# Nanobody edits against an HTH LytTR-type domain

The target is an HTH LytTR-type domain-containing protein from Spirosoma: MKRLPGKRGEHHYDPQQVLYLTGHINYSFLHLLNGEVVMSCRTLKWFEDQWPQFLRVHKKVLINQTYIASCKPAGNSTDTNYITMINDTSFEIARRRVPGVLNLLAQLELMSA

The starting binder is a 118-residue nanobody: QVQLVQSGGGLVQAGGSLRLSCAASVRTFSDYAMGWYRQAPGKQRELVADILDEGAIYYADSGKGRFTISRDNAKNTVYLQMNRLKPEDTAVYYCHARLISNPLIKAWGQGTQVTVSS

A model of the two together, with the target as the first chain:
Amino acid sequence: MKRLPGKRGEHHYDPQQVLYLTGHINYSFLHLLNGEVVMSCRTLKWFEDQWPQFLRVHKKVLINQTYIASCKPAGNSTDTNYITMINDTSFEIARRRVPGVLNLLAQLELMSA
Amino acid sequence: QVQLVQSGGGLVQAGGSLRLSCAASVRTFSDYAMGWYRQAPGKQRELVADILDEGAIYYADSGKGRFTISRDNAKNTVYLQMNRLKPEDTAVYYCHARLISNPLIKAWGQGTQVTVSS
């Protein structure tokens, strides 16, 4: 794992290289297309504010919607909602975030029709 | 609708190479991420490689280091160069397109058989 400290430690991340981020209390891990994981001293909130293509699906998970492979929205309230990324990593969508996530995905589908 | 037409499969000896091609019928090819999936008999379809652009490429472990995905936006075509082929690479290979702004909008090619003999 590589940390980028110094006067510009985190500023050079290209969002196109990032599949998703996972969060800790005060920092984040960027999971890259090439399989590398990079630590950042910024929170998921900071990245969420900077990268509009990223979607917050869990308090500890921010995904790049560009690399979604599938999404299984629940047809009823008892099913768990999951998003699967192109590298087969799946994330449960936190219950409180389900309406916002599903609304965004449904809006995209309607505009494409 | 996106229509994808594949070519380039066939029978090859282990250690050999093949190049798969997939042509897309779209107005703005650069709006699509392109990929290759494969499905071996009795197995689930799996992603092999995905390309957003030349600087944003994903390879699954099964082909990493042996397979190269590339795209030619002027020809609306994506390629998969497969080197050092193994019998385990025997499968039907499917071209895949997904809209970058909405990846739930997808299209599949017709599939092409790749058979690697030992």

The site combines helical target residues around Q16 and L108 with loops that include Q65 to I68, I86 and N87. Initially, the binder's CDR2 lies against target Q16, Q17, T66, Y67, I86 and N87, with framework L47 also touching I86. CDR3 hydrogen-bonds to the target backbone at T66, A69 and L108. Numbering runs sequentially along each chain, without an antibody scheme.

All structures and binding outcomes here are predictions, with no measurements behind them.

## A56G and I57F

Versus the starting design, A56G with I57F is predicted to bind far worse. In CDR2, A56 only grazes target Q16, Q17, L33 and Y67, and I57 grazes L33. The mutant cannot be placed reliably. Glycine adds flexibility and phenylalanine adds bulk, but this pair cannot separate their effects.

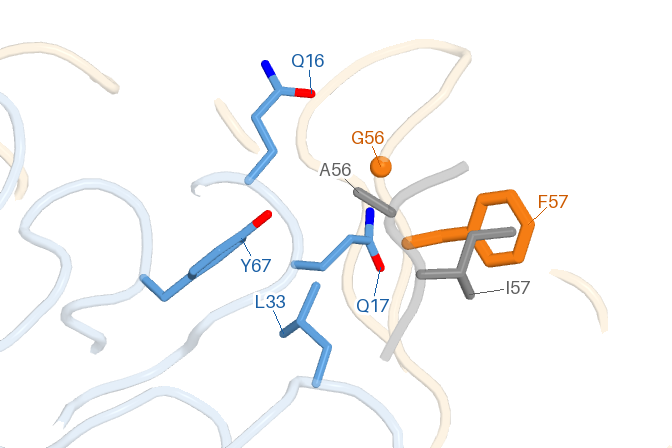
A56G and I57F near target Q16, Q17, L33 and Y67, with old side chains gray, new ones orange and target residues blue. Only one of the repeated predictions is pictured each time, with dashes for its possible hydrogen bonds; the text counts only contacts that most of the models share.

## P103L

Following P103L, the target is expected to be bound far more weakly than by the starting design. This CDR3 proline lightly touches target Q65, T66 and I68, and with leucine no dependable pose emerges. Proline restricts the backbone, so it may matter more for loop shape than for direct contact.

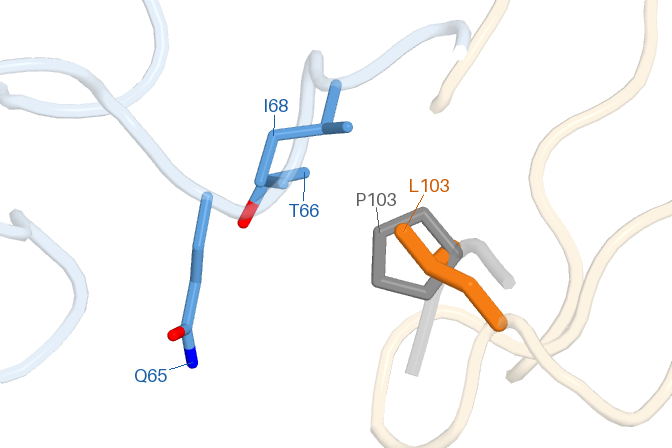
P103L laid onto the earlier pose, beside target Q65, T66 and I68.

## I57F

Relative to the starting design, I57F alone probably binds far worse, by prediction. The binder loses its slight touch on target L33 and has no reliable placement, so this edit suffices for a large loss without A56G. So little contact hardly explains it; the ring may disturb CDR2 itself.

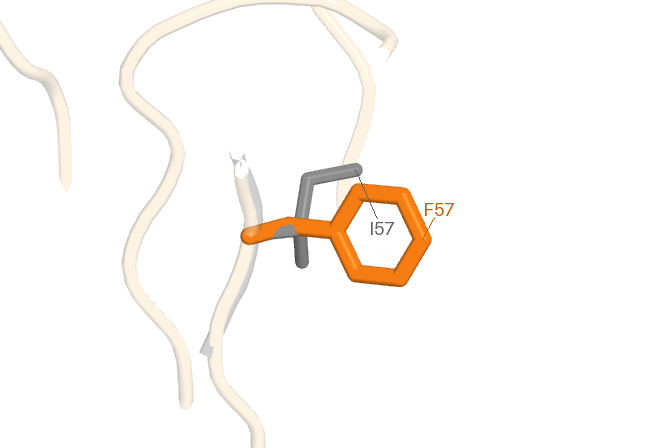
I57F, with no target residue close enough to draw.

## D50S and I57L

Versus the starting design, D50S with I57L is computed to bind far worse. Binder D50 originally rests against target I86, and I57 brushes L33. The mutant's position is uncertain. Either the shorter, uncharged serine or the different branching of leucine could be responsible.

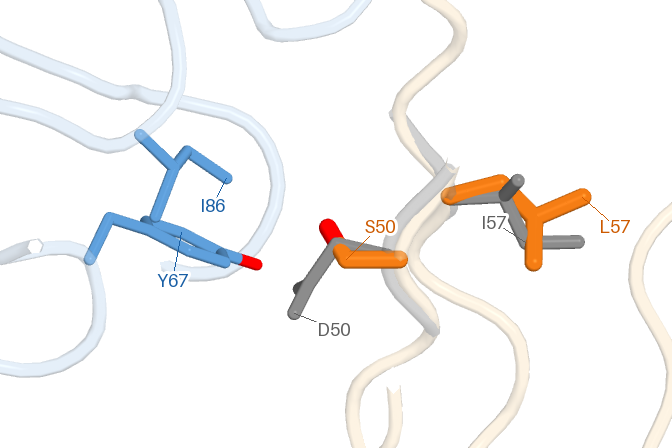
D50S and I57L laid onto the earlier pose, with target Y67 and I86.

## D53N

Following D53N, the target is predicted to be bound better than by the starting design. Both side chains hydrogen-bond from CDR2 to target Q16, so that contact does not explain the gain. Asparagine keeps the shape, removes the charge and can donate hydrogen bonds, which may make it easier to bury. D53N is carried forward.

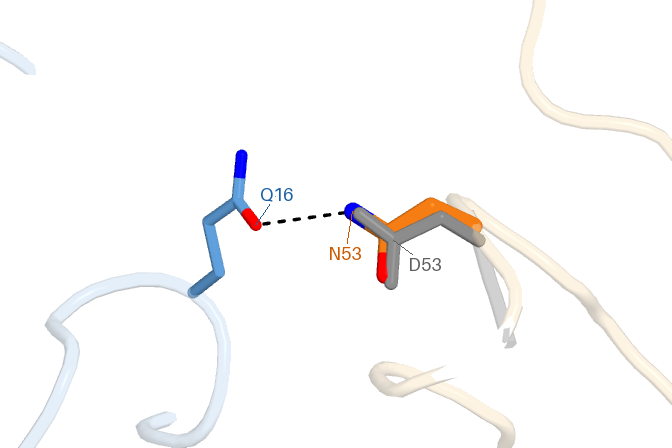
D53N beside target Q16.

## N102S

Relative to the best design so far, N102S is expected to bind worse. In the D53N design, binder N102 bonds to the backbone of target L105 and packs against L108 and E109. Serine bonds to the L108 and E109 backbone instead, and packs only against L108. The reduced packing may be the cost in this version of CDR3. Asparagine stays.

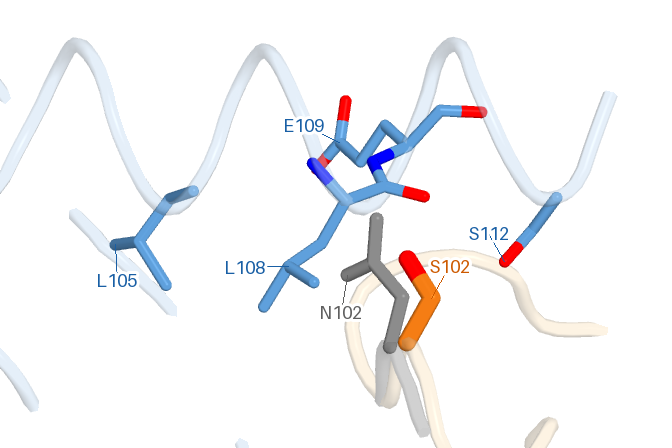
N102S among target L105, L108, E109 and S112.

## N53S

Versus the best design so far, N53S is predicted to bind worse. Serine has no lasting target contact, losing the bond to Q16. Binder G55 also loses its backbone bond to target Q17, although binder L52 gains packing on target Y67. Serine seems too short to bridge a gap that both aspartate and asparagine span.

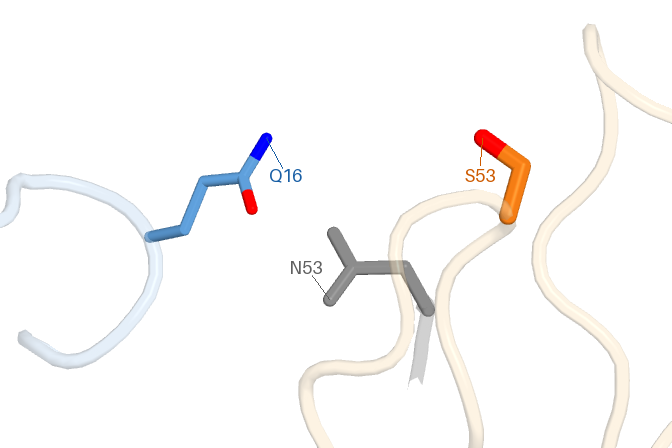
N53S beside target Q16.

## L52I and L104F

Following L52I and L104F, modelled binding is better than for the best design so far. Binder residue 52 keeps target Q16 and trades T66 for Y67. Residue 104 moves from target S70 and L105 to L108 and E109, plausibly laying its broad ring against the helix.

Binder A56 now packs on target Q16, while binder I100 gains a backbone bond to target T66 and P103 shifts from I68 to T66. Binder N102 and I105 lose their packing on target E109. Neither edit can take the credit alone, and both are carried forward.

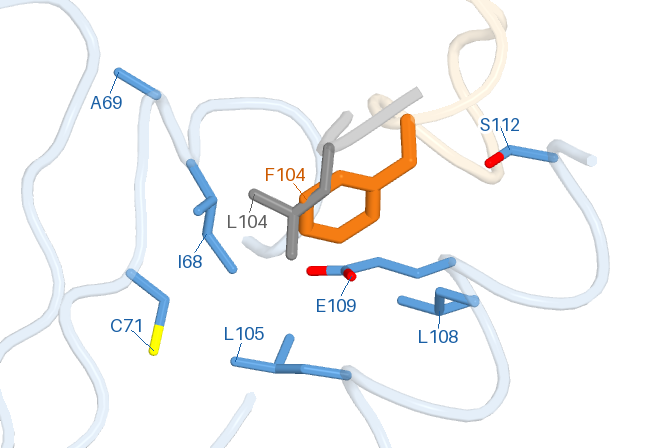
L104F with target I68, A69, C71, L105, L108, E109 and S112.

## F104Y

Relative to the best design so far, F104Y is predicted to bind far worse. Tyrosine packs against target L108 and E109 just as phenylalanine does, so the contacts leave the loss unexplained. Its hydroxyl may be costly to accommodate without a good hydrogen-bond partner.

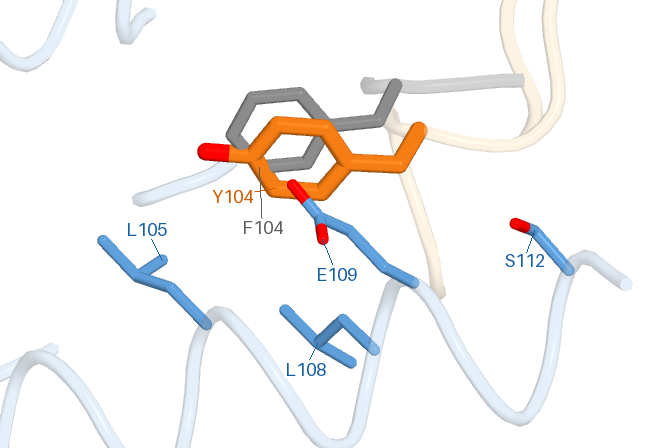
F104Y beside target L105, L108, E109 and S112.

## L99H

Versus the best design so far, L99H is expected to bind far worse. In CDR3, leucine just reaches target T66, whereas histidine makes no consistent contact. Binder P103 loses its packing on T66, although binder Y58 and F104 gain target L33 and L105, respectively. Leucine may support the loop in a way that a polar ring cannot.

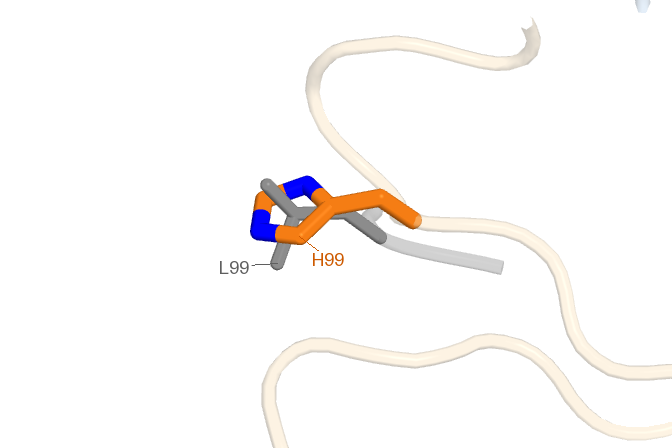
L99H, with no target residue near enough to show.

## P103A

Following P103A, predicted binding is far weaker than for the best design so far. Alanine keeps the packing on target T66. It also bonds through its backbone to target Q65, as binder I100 and S101 now do, and binder R98 gains packing on T66. These added contacts cannot explain a loss. As with leucine here, the likelier cause is removal of proline's backbone restraint.

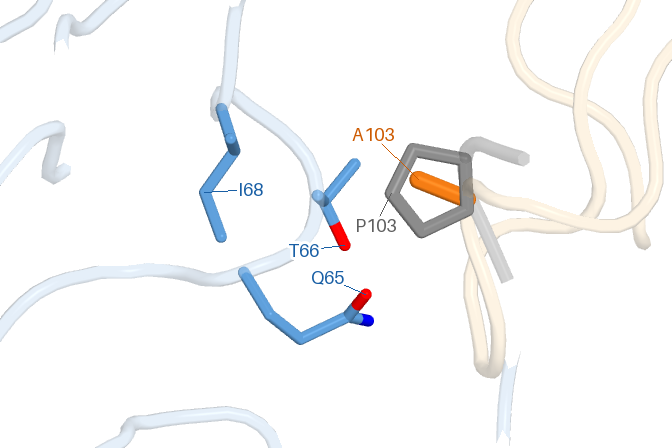
P103A beside target Q65, T66 and I68.

## I100F and N102D

Relative to the best design so far, I100F with N102D is computed to bind far worse. Beforehand, binder I100 bonds through its backbone to target T66, and N102 packs on target L108 and bonds to its backbone. Afterwards, no trustworthy pose is found. The ring could crowd CDR3, or aspartate could be unable to donate the bond that asparagine makes.

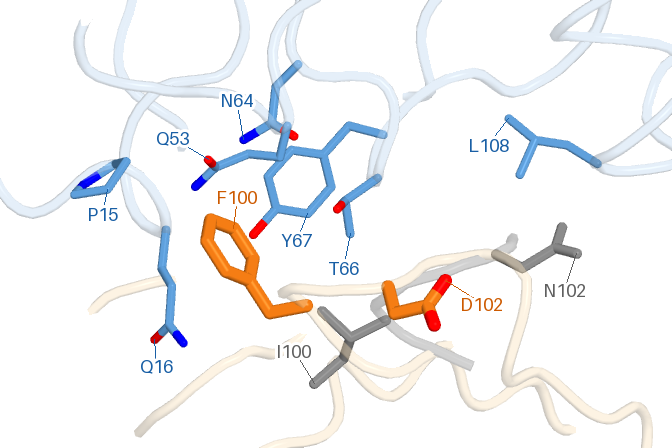
I100F and N102D with target P15, Q16, Q53, N64, T66, Y67 and L108.

## F104N

Versus the best design so far, F104N is predicted to bind far worse. The ring that covers target L108 and E109 gives way to a small amide, and the binder no longer settles convincingly. This supports a need for nonpolar surface at position 104.

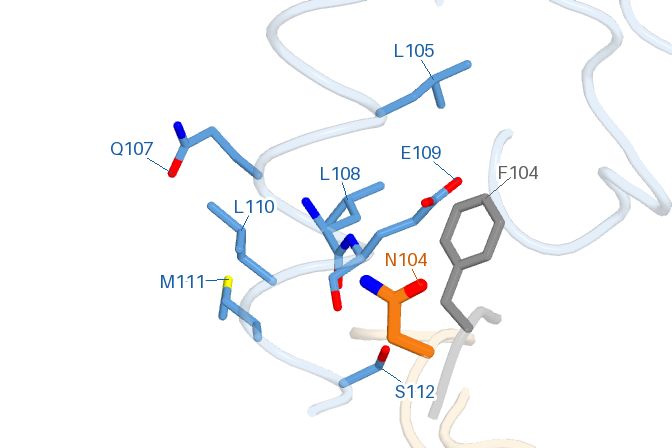
F104N laid onto the earlier pose, near target L105 and Q107 through S112.

## I52N and I105W

Following I52N and I105W, the target is expected to be bound worse than by the best design so far. Binder residue 52 replaces packing on target Q16 and Y67 with hydrogen bonds to both. Binder W105 packs on target S112, as isoleucine does.

Binder P103 and F104 gain packing on target I68, and F104 also reaches S70. However, binder N53, G55 and I100 lose their bonds to target Q16, Q17 and T66, respectively. The new bonds may simply displace better ones, though either edit could drive the change.

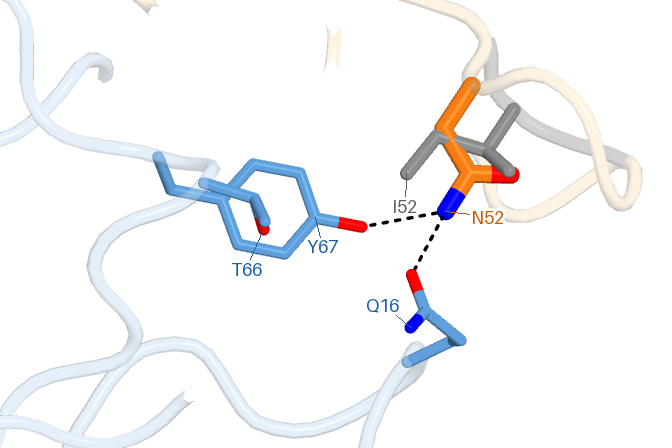
I52N beside target Q16, T66 and Y67.

## F104T

Relative to the best design so far, F104T is modelled as binding far worse. Threonine touches target Q107 and L108 rather than L108 and E109. Being small and partly polar, it probably cannot replace the ring's coverage of the helix.

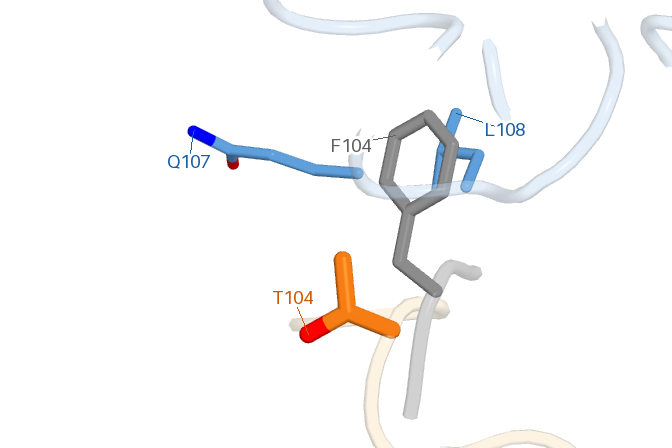
F104T near target Q107 and L108, with the old binder laid onto the new pose.

## N102Q and F104Y

Versus the best design so far, N102Q with F104Y is predicted to bind far worse. Binder Q102 loses the hold on target L108, and Y104 shifts to target Q107 and L108. Binder I105 leaves target S112, while binder R98 and P103 gain packing on target T66 and Q65, respectively. F104Y already produces a large loss alone, so glutamine offers no evident rescue and its own effect remains unclear.

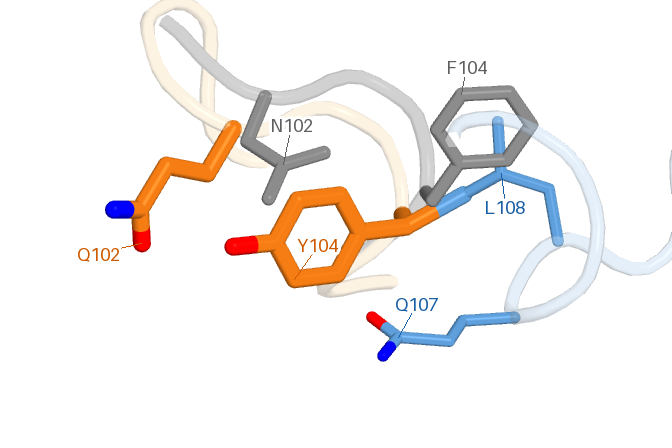
N102Q and F104Y near target Q107 and L108, with the old binder laid onto the new pose.

## N102S with I52 and F104 present

Following N102S, the target is predicted to be bound better than by the best design so far. Binder residue 102 leaves target L108 and hydrogen-bonds to S112. Binder N53 switches from target Q16 to D14, binder Y58 bonds to the target I86 backbone, and binder R98 bonds to target T66. Packing is lost between binder P103 and target T66, and between binder I105 and target S112.

The same edit is unfavorable before L52I and L104F. With F104 now covering target L108 and E109, asparagine's packing may be dispensable, letting serine take another role. N102S is kept.

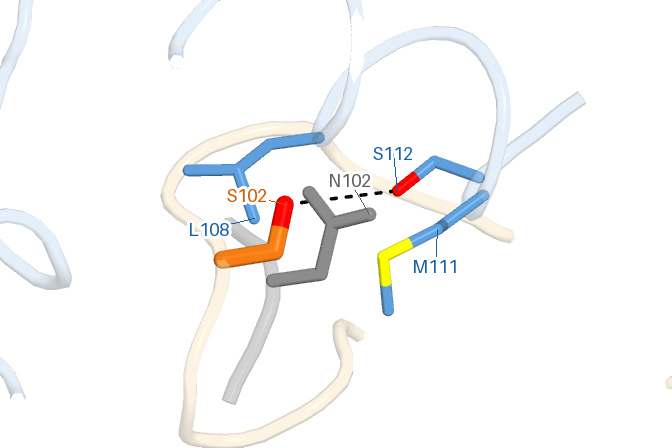
N102S beside target L108, M111 and S112.

## What this target wants from a binder

The best design overall carries L52I, D53N, N102S and L104F. It is predicted to bind far better than the start, with a confidently modelled interface: QVQLVQSGGGLVQAGGSLRLSCAASVRTFSDYAMGWYRQAPGKQRELVADIINEGAIYYADSGKGRFTISRDNAKNTVYLQMNRLKPEDTAVYYCHARLISSPFIKAWGQGTQVTVSS

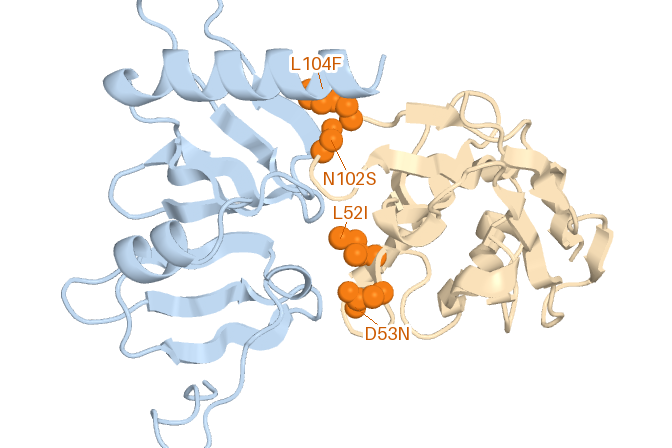
The final complex, with the target pale blue, the binder pale orange and changed side chains as orange spheres.

In CDR2, the predictions favor a neutral amide at 53, long enough to reach target Q16 or D14, whose negative charge may help explain the preference over aspartate. Binder I52 and A56 supply nonpolar packing around target Q16, I52 also meets Y67, and the G55 backbone bonds to target Q17. Binder Y58 covers target L33, I86 and N87, with framework L47 also on I86.

In CDR3, they favor phenylalanine at 104 against target L105, L108 and E109, and proline at 103 beside target Q65 and I68. Binder R98 and the I100 and S101 backbones provide hydrogen bonds to target T66 and Q65. A small hydroxyl at 102 suits target S112, but serine helps only in the design carrying I52 and F104.

The predictions disfavor polar replacements at binder 104, even tyrosine, along with loss of P103 and serine at 53. Binder I57 and L99 are best left in place despite their slight contact, since phenylalanine and histidine, respectively, bring large predicted losses. Extra hydrogen bonds alone are a poor guide here, and an edit's value can reverse when its neighbors change.